# A nanobody interface with a VapC family toxin

The target was a type II toxin-antitoxin system VapC family toxin from Aquificota, possibly a single domain of it: MKVLDTSVVFRLFDENAEHDLKEEIKQILFNERIFIPCEVIVELSYLLRTRLKKSKPEVVEIVSWLFLRENVELEPECLSALSLWKNSTLDKLVDALIIVKSKKRNCLLVTLDEEMFKVYSEI

The starting binder was a 115-residue nanobody (VHH): QVQLVESGGGLVQAGGSLRLSCAASGFTDDIFVIYWYRQAPGKEREWVAAIASSFGLTEYADSVKGRFTISRDNAKNTVYLQMNSLKPEDTAVYYCYVRDEDEYWGQGTQVTVSA

Predicted starting complex, target first:
């Protein structure tokens, strides 16, 4: 099983990346057992939003494509965070992930971010 | 809690068709993937098809591409597997599966394809 970091995964969507590199990464995604940590998904969402100007639904579609094949594993908290993020006013996926982890551990969220507090309280 | 219930299995002649259903409930999130797996006697479970909860994203194992179609009725929370041009090697117990915090499997439905 291989772990892919952000530099590898992002190259699939980077218009400036070499075609041969993209094809090599696709072969790994399609033919090998791989794990993508939440940290990579959070960072990928940031790059897709800021460098490629993708919307939240577009980012969710891209991530959904990554794990649609059975050989690709994500952490369950990543999927929950994506769902919350898509359906909320939160700007950053990492904030949704913090909320999800707080709820799963039955923790009170301590935040100075009014939007995080609001979203946490509503769910 | 996620619950998955398969139905629609049966006996069919080679070249025939069946449609399997997976009634899925208990999801707290609107982003997930539902998979179909199958297990023939004496073999390991193998992946057959996948559908994402949104965006119409689907994927198939090479052995079933062009013959099987996975679809979802969001209003009924039901995933379907339309199986056409069935072959004896498609004989198996078919399971729906969701990866969530835990693994959730249905009870399975038997498909038997006679020569």
């Amino acid at each position: 099983m291989k772990v892919l970091d952000t530099s590898v995964v992002f190259r699939l969507f980077d218009e400036n990346a070499e075609h041969d590199l993209k094809e090599e990464i696709k072969q790994i995604l399609f033919n090998e057992r791989i794990f993508i940590p939440c940290e990579v998904i959070v960072e990928l969402s940031y790059l897709l939003r800021t460098r490629l100007k993708k919307s939240k639904p577009e980012v969710v579609e891209i991530v959904s494509w990554l794990f649609l094949r059975e050989n690709v594993e994500l952490e369950p908290e990543c999927l929950s965070a994506l769902s919350l993020w898509k359906n909320s006013t939160l700007d950053k996926l990492v904030d949704a992930l913090i909320i999800v982890k707080s709820k799963k551990r039955n923790c009170l969220l301590v935040t100075l971010d009014e939007e995080m507090f609001k979203v946490y309280s509503e769910i | 809690q996620v619950q998955l219930v398969e139905s629609g299995g049966g006996l069919v002649q080679a070249g025939g068709s069946l449609r399997l259903s997976c009634a899925a409930s208990g999801f707290t999130d609107d982003i997930f993937v539902i998979y179909w797996y199958r297990q023939a006697p004496g073999k390991e479970r193998e992946w057959v098809a996948a559908i994402a909860s949104s965006f119409g994203l689907t994927e198939y194992a090479d052995s079933v591409k062009g013959r099987f179609t996975i679809s979802r009725d969001n209003a009924k929370n039901t995933v379907y597997l339309q199986m056409n041009s069935l072959k004896p090697e498609d004989t198996a117990v078919y399971y729906c599966y969701v990866r969530d915090e835990d693994e959730y499997w249905g009870q399975g439905t038997q498909v038997t394809v006679s020569a």

The site comprised helical stretches at target residues 57–68 and 78–87 and the loop between them. The binder's CDR1 lay mainly against the later helix, CDR2 against the earlier one, and CDR3 near the loop. Numbering is sequential along each chain and follows no antibody scheme.

All structures and binding effects here came from prediction, not measurement. Each design was made from the best so far, called the parent, and compared with it. Replacements were always in the binder.

## The polar contacts of CDR1 and CDR3

Replacing aspartate 30 with serine gave a design that ranked far lower. In the parent, this CDR1 residue hydrogen-bonded to the target's Ser83 and Asn87 and formed a salt bridge with Lys86. The variant had no reliable pose, plausibly because serine lacked both the charge and the reach.

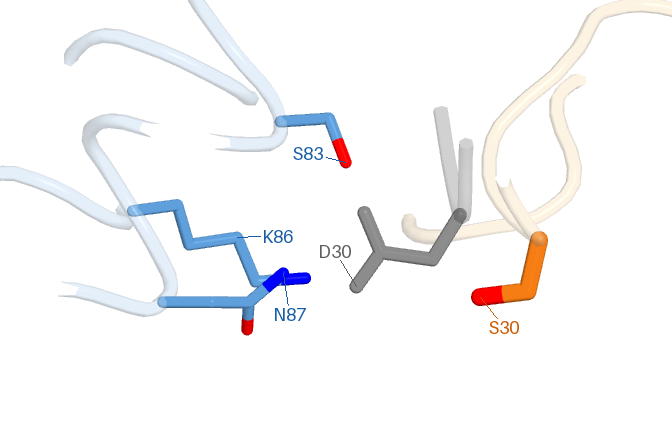
Aspartate 30 to serine beside target Ser83, Lys86 and Asn87, with the old side chain gray, the new one orange and target residues blue. The close-ups each come from a single predicted structure, whose polar contacts are dashed; the text goes by what most predictions agree on, which may be fewer bonds.

Serine 54 to histidine, together with arginine 99 to histidine, was expected to give a much weaker binder. Ser54 in CDR2 had only grazed the target's Lys86, whereas Arg99 in CDR3 had hydrogen-bonded to the backbone of Val72. No dependable pose emerged. Losing arginine's long donor side chain was a reasonable suspect, but neither replacement was tested alone.

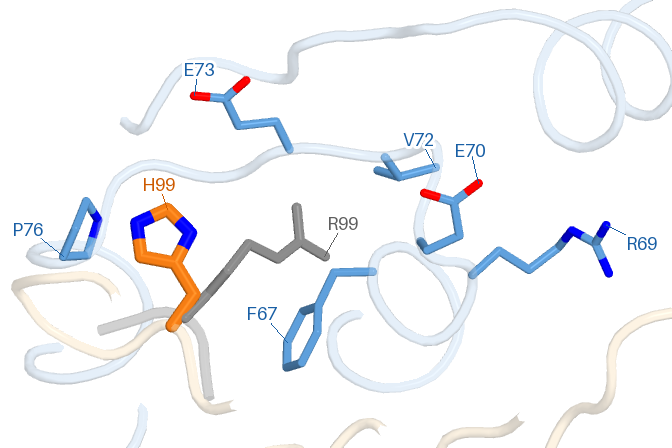
Arginine 99 to histidine near target Phe67, Arg69 and Val72.

With aspartate 30 changed to histidine, the design ranked far below the parent and could not be placed with confidence. Histidine can form hydrogen bonds but, like serine, offers no negative charge to the target's Lys86.

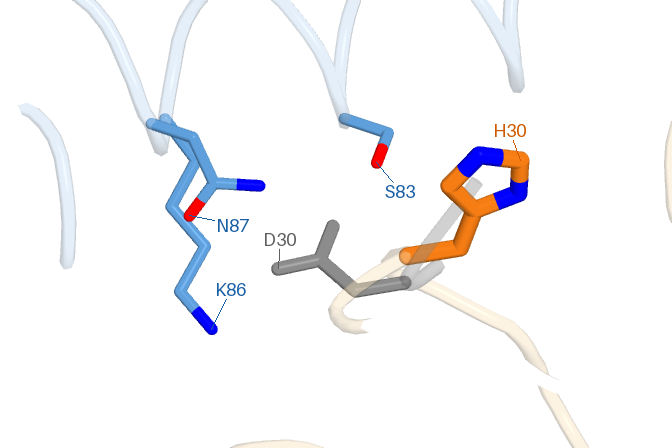
Aspartate 30 to histidine beside target Ser83, Lys86 and Asn87.

## CDR2 and the rim of CDR3

Leucine 57 to isoleucine ranked much lower. The CDR2 leucine had rested against the target's Ser64 and Trp65, and the variant had no convincing pose. Since the two residues are equally large and similarly hydrophobic, isoleucine's branch near the backbone may have been the problem.

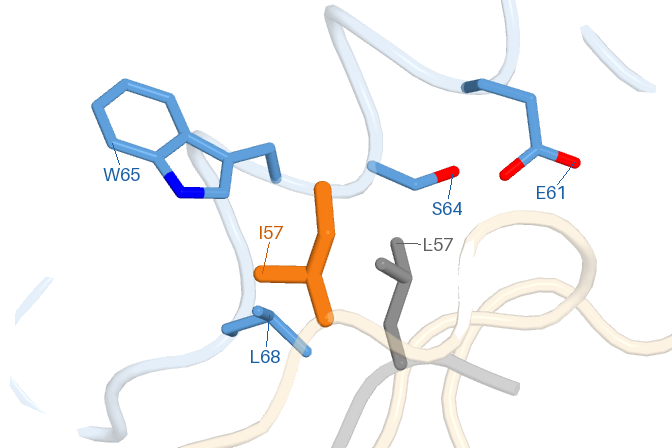
Leucine 57 to isoleucine near target Ser64 and Trp65.

Pairing threonine 58 to methionine with aspartate 100 to glutamate left the ranking about level, and the parent was retained. Before and after, position 58 in CDR2 only brushed the target's Leu68, and position 100 in CDR3 only brushed Pro76. The longer side chains found nothing more to hold.

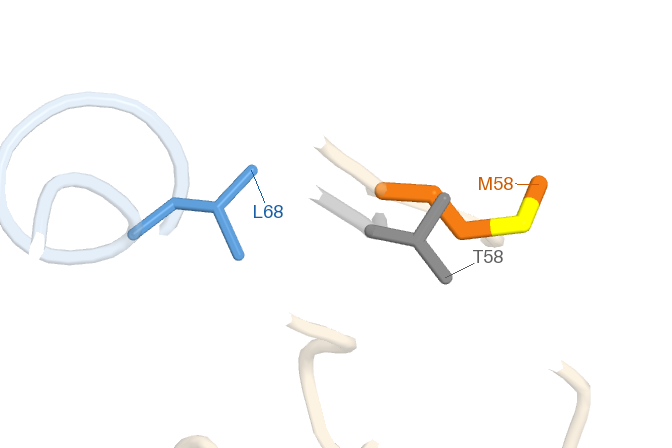
Threonine 58 to methionine near target Leu68.

A weaker binder was expected from glutamate 101 to tyrosine. The CDR3 glutamate had formed a salt bridge with the target's Lys104, which a neutral aromatic ring could not reproduce. The variant's placement was uncertain.

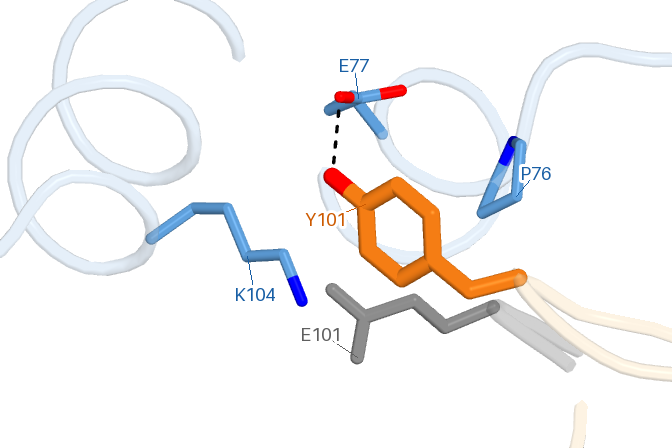
Glutamate 101 to tyrosine near target Pro76, Glu77 and Lys104.

Alanine 50 to valine dropped the design far down the ranking. The alanine's methyl group in CDR2 had sat against the target's Leu68. No reliable pose was found with valine, suggesting little room for even a modest enlargement.

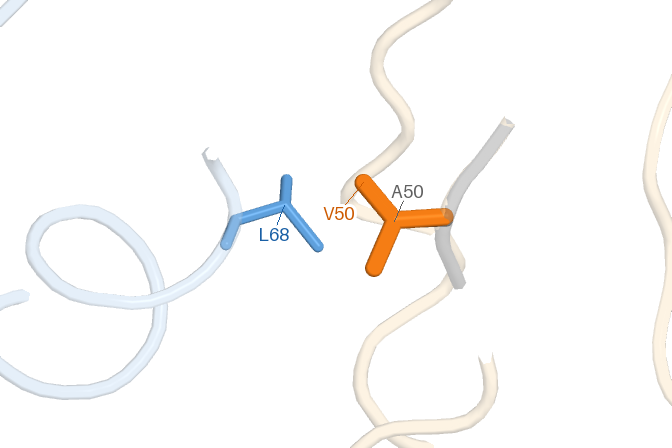
Alanine 50 to valine beside target Leu68.

The design combining alanine 50 to phenylalanine and leucine 57 to alanine also ranked far lower. It had no trustworthy pose. The ring could have crowded the target's Leu68, and the shortened residue 57 could have left Ser64 and Trp65 uncovered, but the effects were not separable.

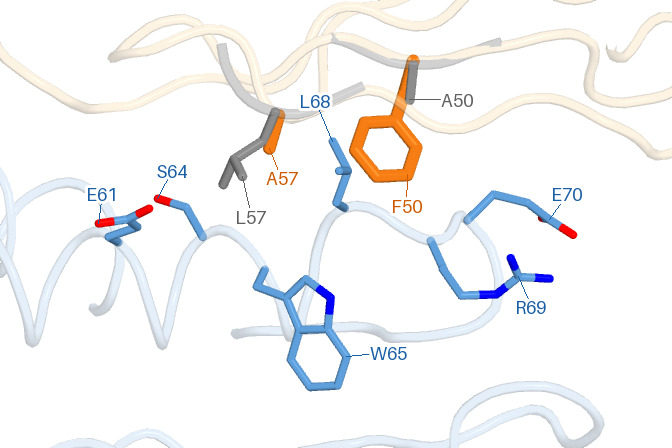
Alanine 50 to phenylalanine and leucine 57 to alanine near target Ser64, Trp65 and Leu68.

Threonine 58 to serine made no real difference to the rank and was not kept. Contact with the target's Leu68 stayed marginal. Elsewhere, binder Phe32 settled against the target's Val60, Ser64 and Leu82, while binder Asp29 let go of Ser80 and Ser83, changes that may have offset each other.

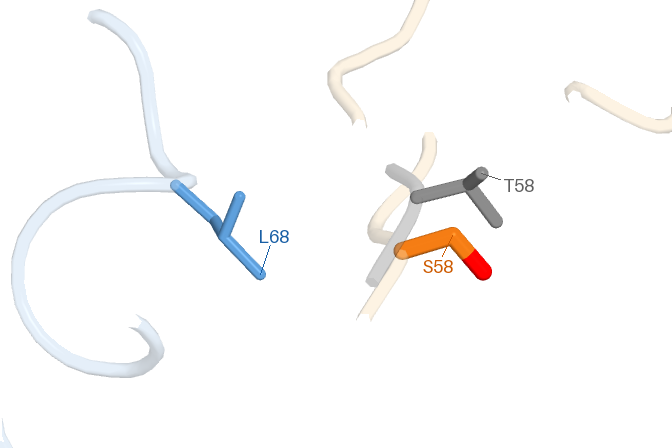
Threonine 58 to serine near target Leu68.

## CDR1 and its neighbouring loops

Phenylalanine 32 to tyrosine, made with glutamate 101 to aspartate, ranked higher and became the parent. Position 32 in CDR1 went from no steady contact to a light touch on the target's Phe67. The shorter Asp101 kept the salt bridge to Lys104 and added packing against Pro76. That closer fit may have helped, though neither replacement could be credited alone.

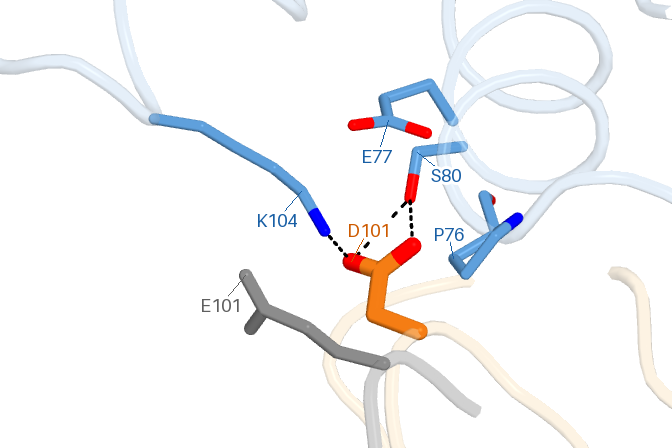
Glutamate 101 to aspartate near target Pro76 and Lys104.

Isoleucine 31 to valine plus glutamate 103 to arginine was expected to give a stronger binder, and both were carried forward. In CDR1, Ile31 had contacted the target's Val60, Phe67, Leu82 and Ser83, while valine kept only Val60 and Ser83. Position 103 in CDR3 had no steady partner with either charge. These contacts did not explain the gain.

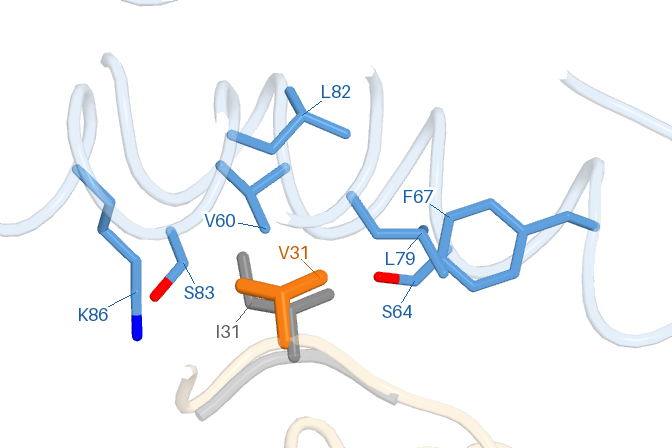
Isoleucine 31 to valine among target Val60, Phe67, Leu82 and Ser83.

Aspartate 30 to serine with alanine 50 to tryptophan ranked far lower. The design removed the carboxylate facing the target's Lys86 and put a bulky ring where alanine had met Leu68. It lacked a credible pose, as had the design with Ser30 alone, so tryptophan's own effect was unknown.

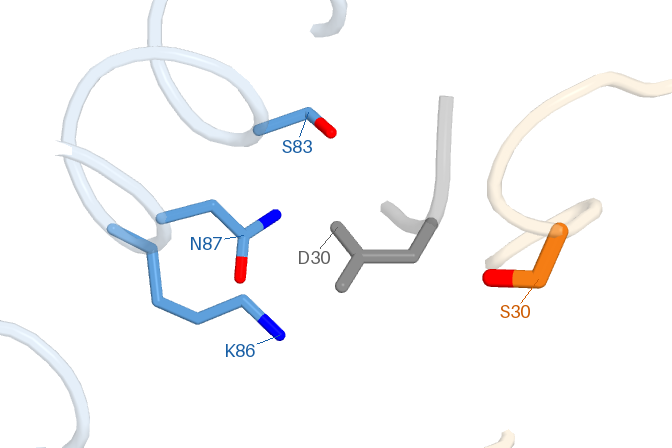
Aspartate 30 to serine beside target Ser83, Lys86 and Asn87.

## Packing along the target's helices

The rank fell with leucine 57 to serine. Packing against the target's Ser64 and Trp65 gave way to faint contact with Glu61 and Leu68. Other contacts shifted too: binder Phe55 lost the target's Val60, and binder Tyr97 gained a hydrogen bond to Glu70. A small polar side chain apparently could not replace leucine's hydrophobic surface.

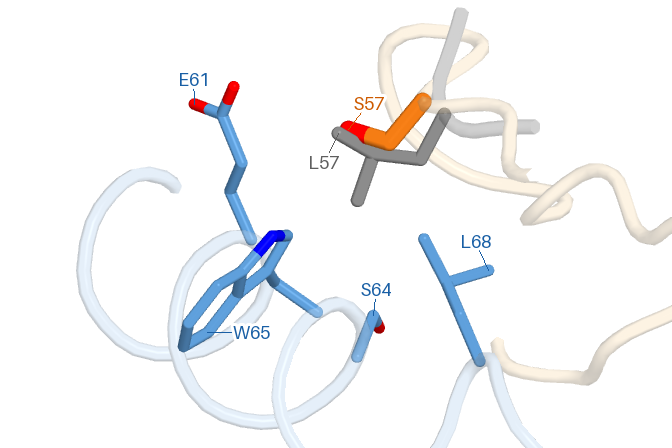
Leucine 57 to serine near target Glu61, Ser64, Trp65 and Leu68.

Aspartate 29 to leucine was expected to bind far more weakly. The CDR1 aspartate had hydrogen-bonded to the target's Ser80 and lain against Ser80 and Ser83. The variant had no settled pose, perhaps because a purely nonpolar side chain suited these hydroxyl groups poorly.

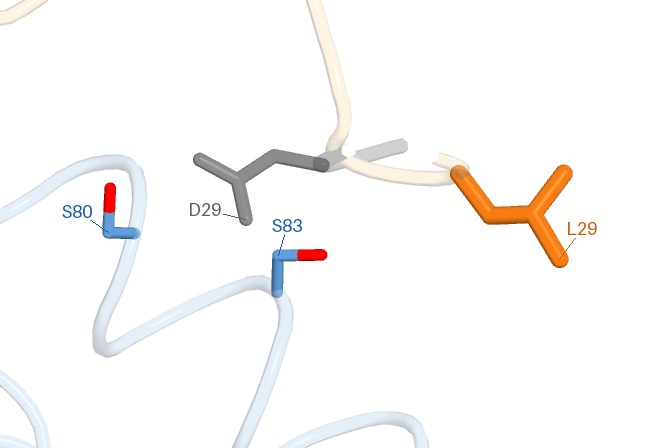
Aspartate 29 to leucine beside target Ser80 and Ser83.

Alanine 50 to isoleucine combined with alanine 52 to leucine ranked well below the parent, by a large margin. Both CDR2 alanines had faced the target's Leu68, Ala52 only loosely. No dependable pose remained, consistent with crowding, although the pair did not show which replacement was responsible.

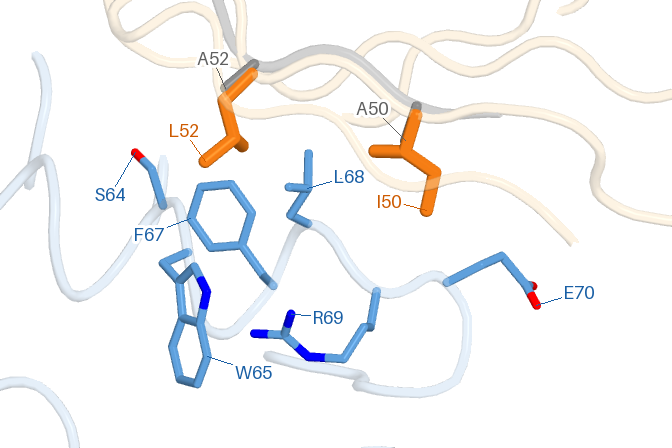
Alanine 50 to isoleucine and alanine 52 to leucine around target Leu68.

Changing aspartate 29 to histidine raised the rank and supplied the next parent. Histidine gave up the hydrogen bond to the target's Ser80 but packed against Leu79 as well as Ser80 and Ser83. Its ring may have offered broader contact while staying polar, unlike leucine. CDR3 also rearranged: binder Asp101 traded its Lys104 salt bridge for hydrogen bonding to Ser80, and binder Arg103 paired with the target's Glu73. Binder Tyr37 lost contact with Glu70.

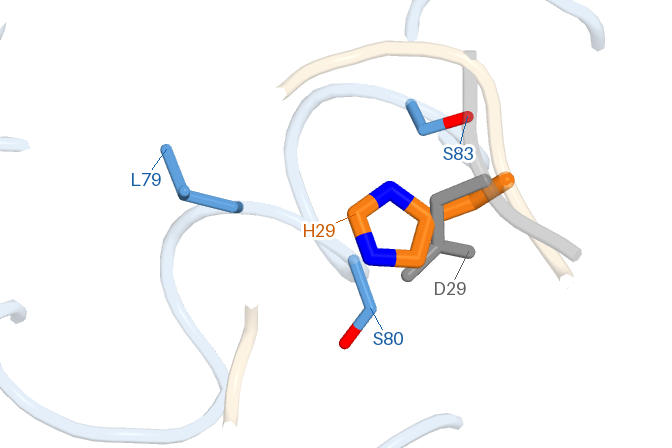
Aspartate 29 to histidine against target Leu79, Ser80 and Ser83.

## The CDR2 face

A much weaker binder was expected from phenylalanine 55 to leucine with glutamate 59 to tyrosine. Leu55 kept the target's Glu61 but lost Val60. Tyr59 extended the glutamate's Leu68 contact to the target's Phe30 and Arg69. Meanwhile, binder Leu57 lost Ser64, and binder Arg99 lost a hydrogen bond to the Phe67 backbone. The added aromatic contacts apparently did not make up for these losses.

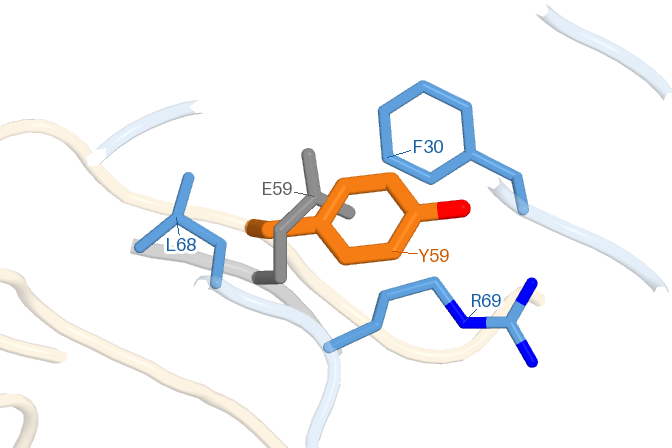
Glutamate 59 to tyrosine near target Phe30, Leu68 and Arg69.

Alanine 52 to serine with leucine 57 to serine ranked lower. Ser52 only skimmed the target's Ser64 and Leu68, and Ser57 again gave up the packing on Ser64 and Trp65. Binder Phe55 shifted from the target's Val60 to Pro57. The result resembled that of Ser57 alone, leaving Ser52's effect unclear.

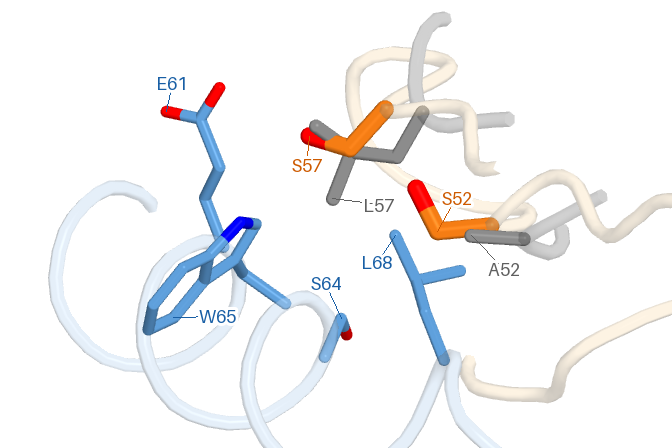
Alanine 52 to serine and leucine 57 to serine near target Ser64, Trp65 and Leu68.

Leucine 57 to phenylalanine, paired with arginine 103 to serine, was expected to be a weaker binder. Phe57 kept the target's Trp65 and reached Glu61 and Leu68, but lost Ser64. Ser103 had no steady contact in place of the Glu73 salt bridge. Either change could have accounted for the drop.

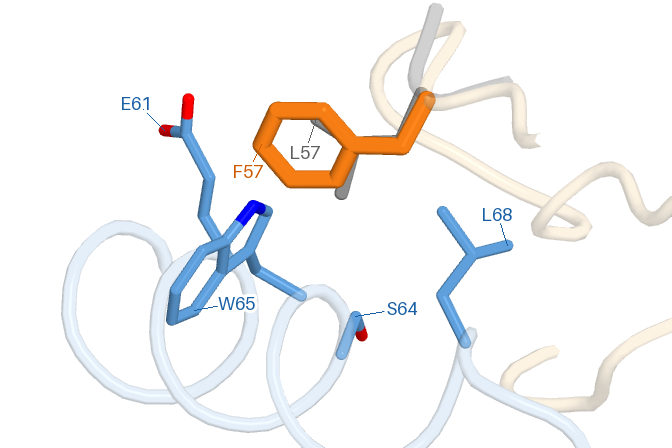
Leucine 57 to phenylalanine among target Glu61, Ser64, Trp65 and Leu68.

## The complete interface

The best design carried His29, Val31, Tyr32, Asp101 and Arg103. It ranked far higher than the start, and its predicted interface was moderately confident.

Its sequence was: QVQLVESGGGLVQAGGSLRLSCAASGFTHDVYVIYWYRQAPGKEREWVAAIASSFGLTEYADSVKGRFTISRDNAKNTVYLQMNSLKPEDTAVYYCYVRDDDRYWGQGTQVTVSA

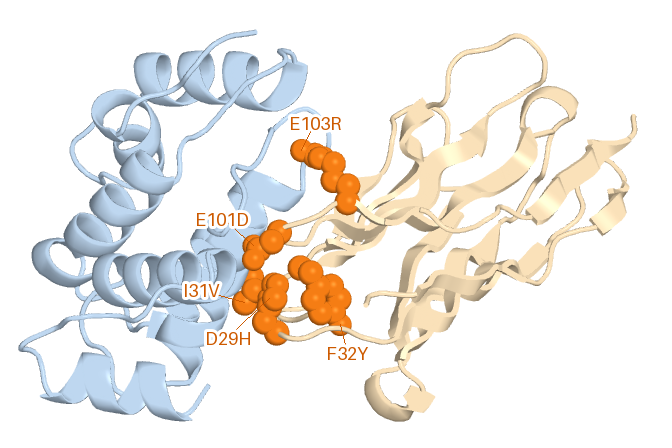
The final complex, with the target pale blue, the binder pale orange and side chains differing from the start as orange spheres.

At the target's later helix, the predictions favored binder Asp30 facing Ser83, Lys86 and Asn87, with a polar ring at position 29 against Leu79, Ser80 and Ser83. Serine or histidine at 30 and leucine at 29 were disfavored. Valine sufficed at 31.

Along the earlier helix, they favored close hydrophobic fit: a small alanine at binder position 50 against Leu68, leucine at 57 against Ser64 and Trp65, and probably phenylalanine at 55 over Val60. Every design that enlarged position 50 or replaced Leu57 ranked lower, while position 58 tolerated both replacements tried.

Around the target's loop, the favored design used binder Arg99 to hydrogen-bond to the backbone of Phe67, Arg69 and Val72, and Arg103 to pair with Glu73, though neither was tested in isolation. Binder Tyr35 and Trp47, never varied, lay against Glu70. At position 101, the predictions favored a short acidic side chain near the target's Glu77 and Ser80, with tyrosine best avoided.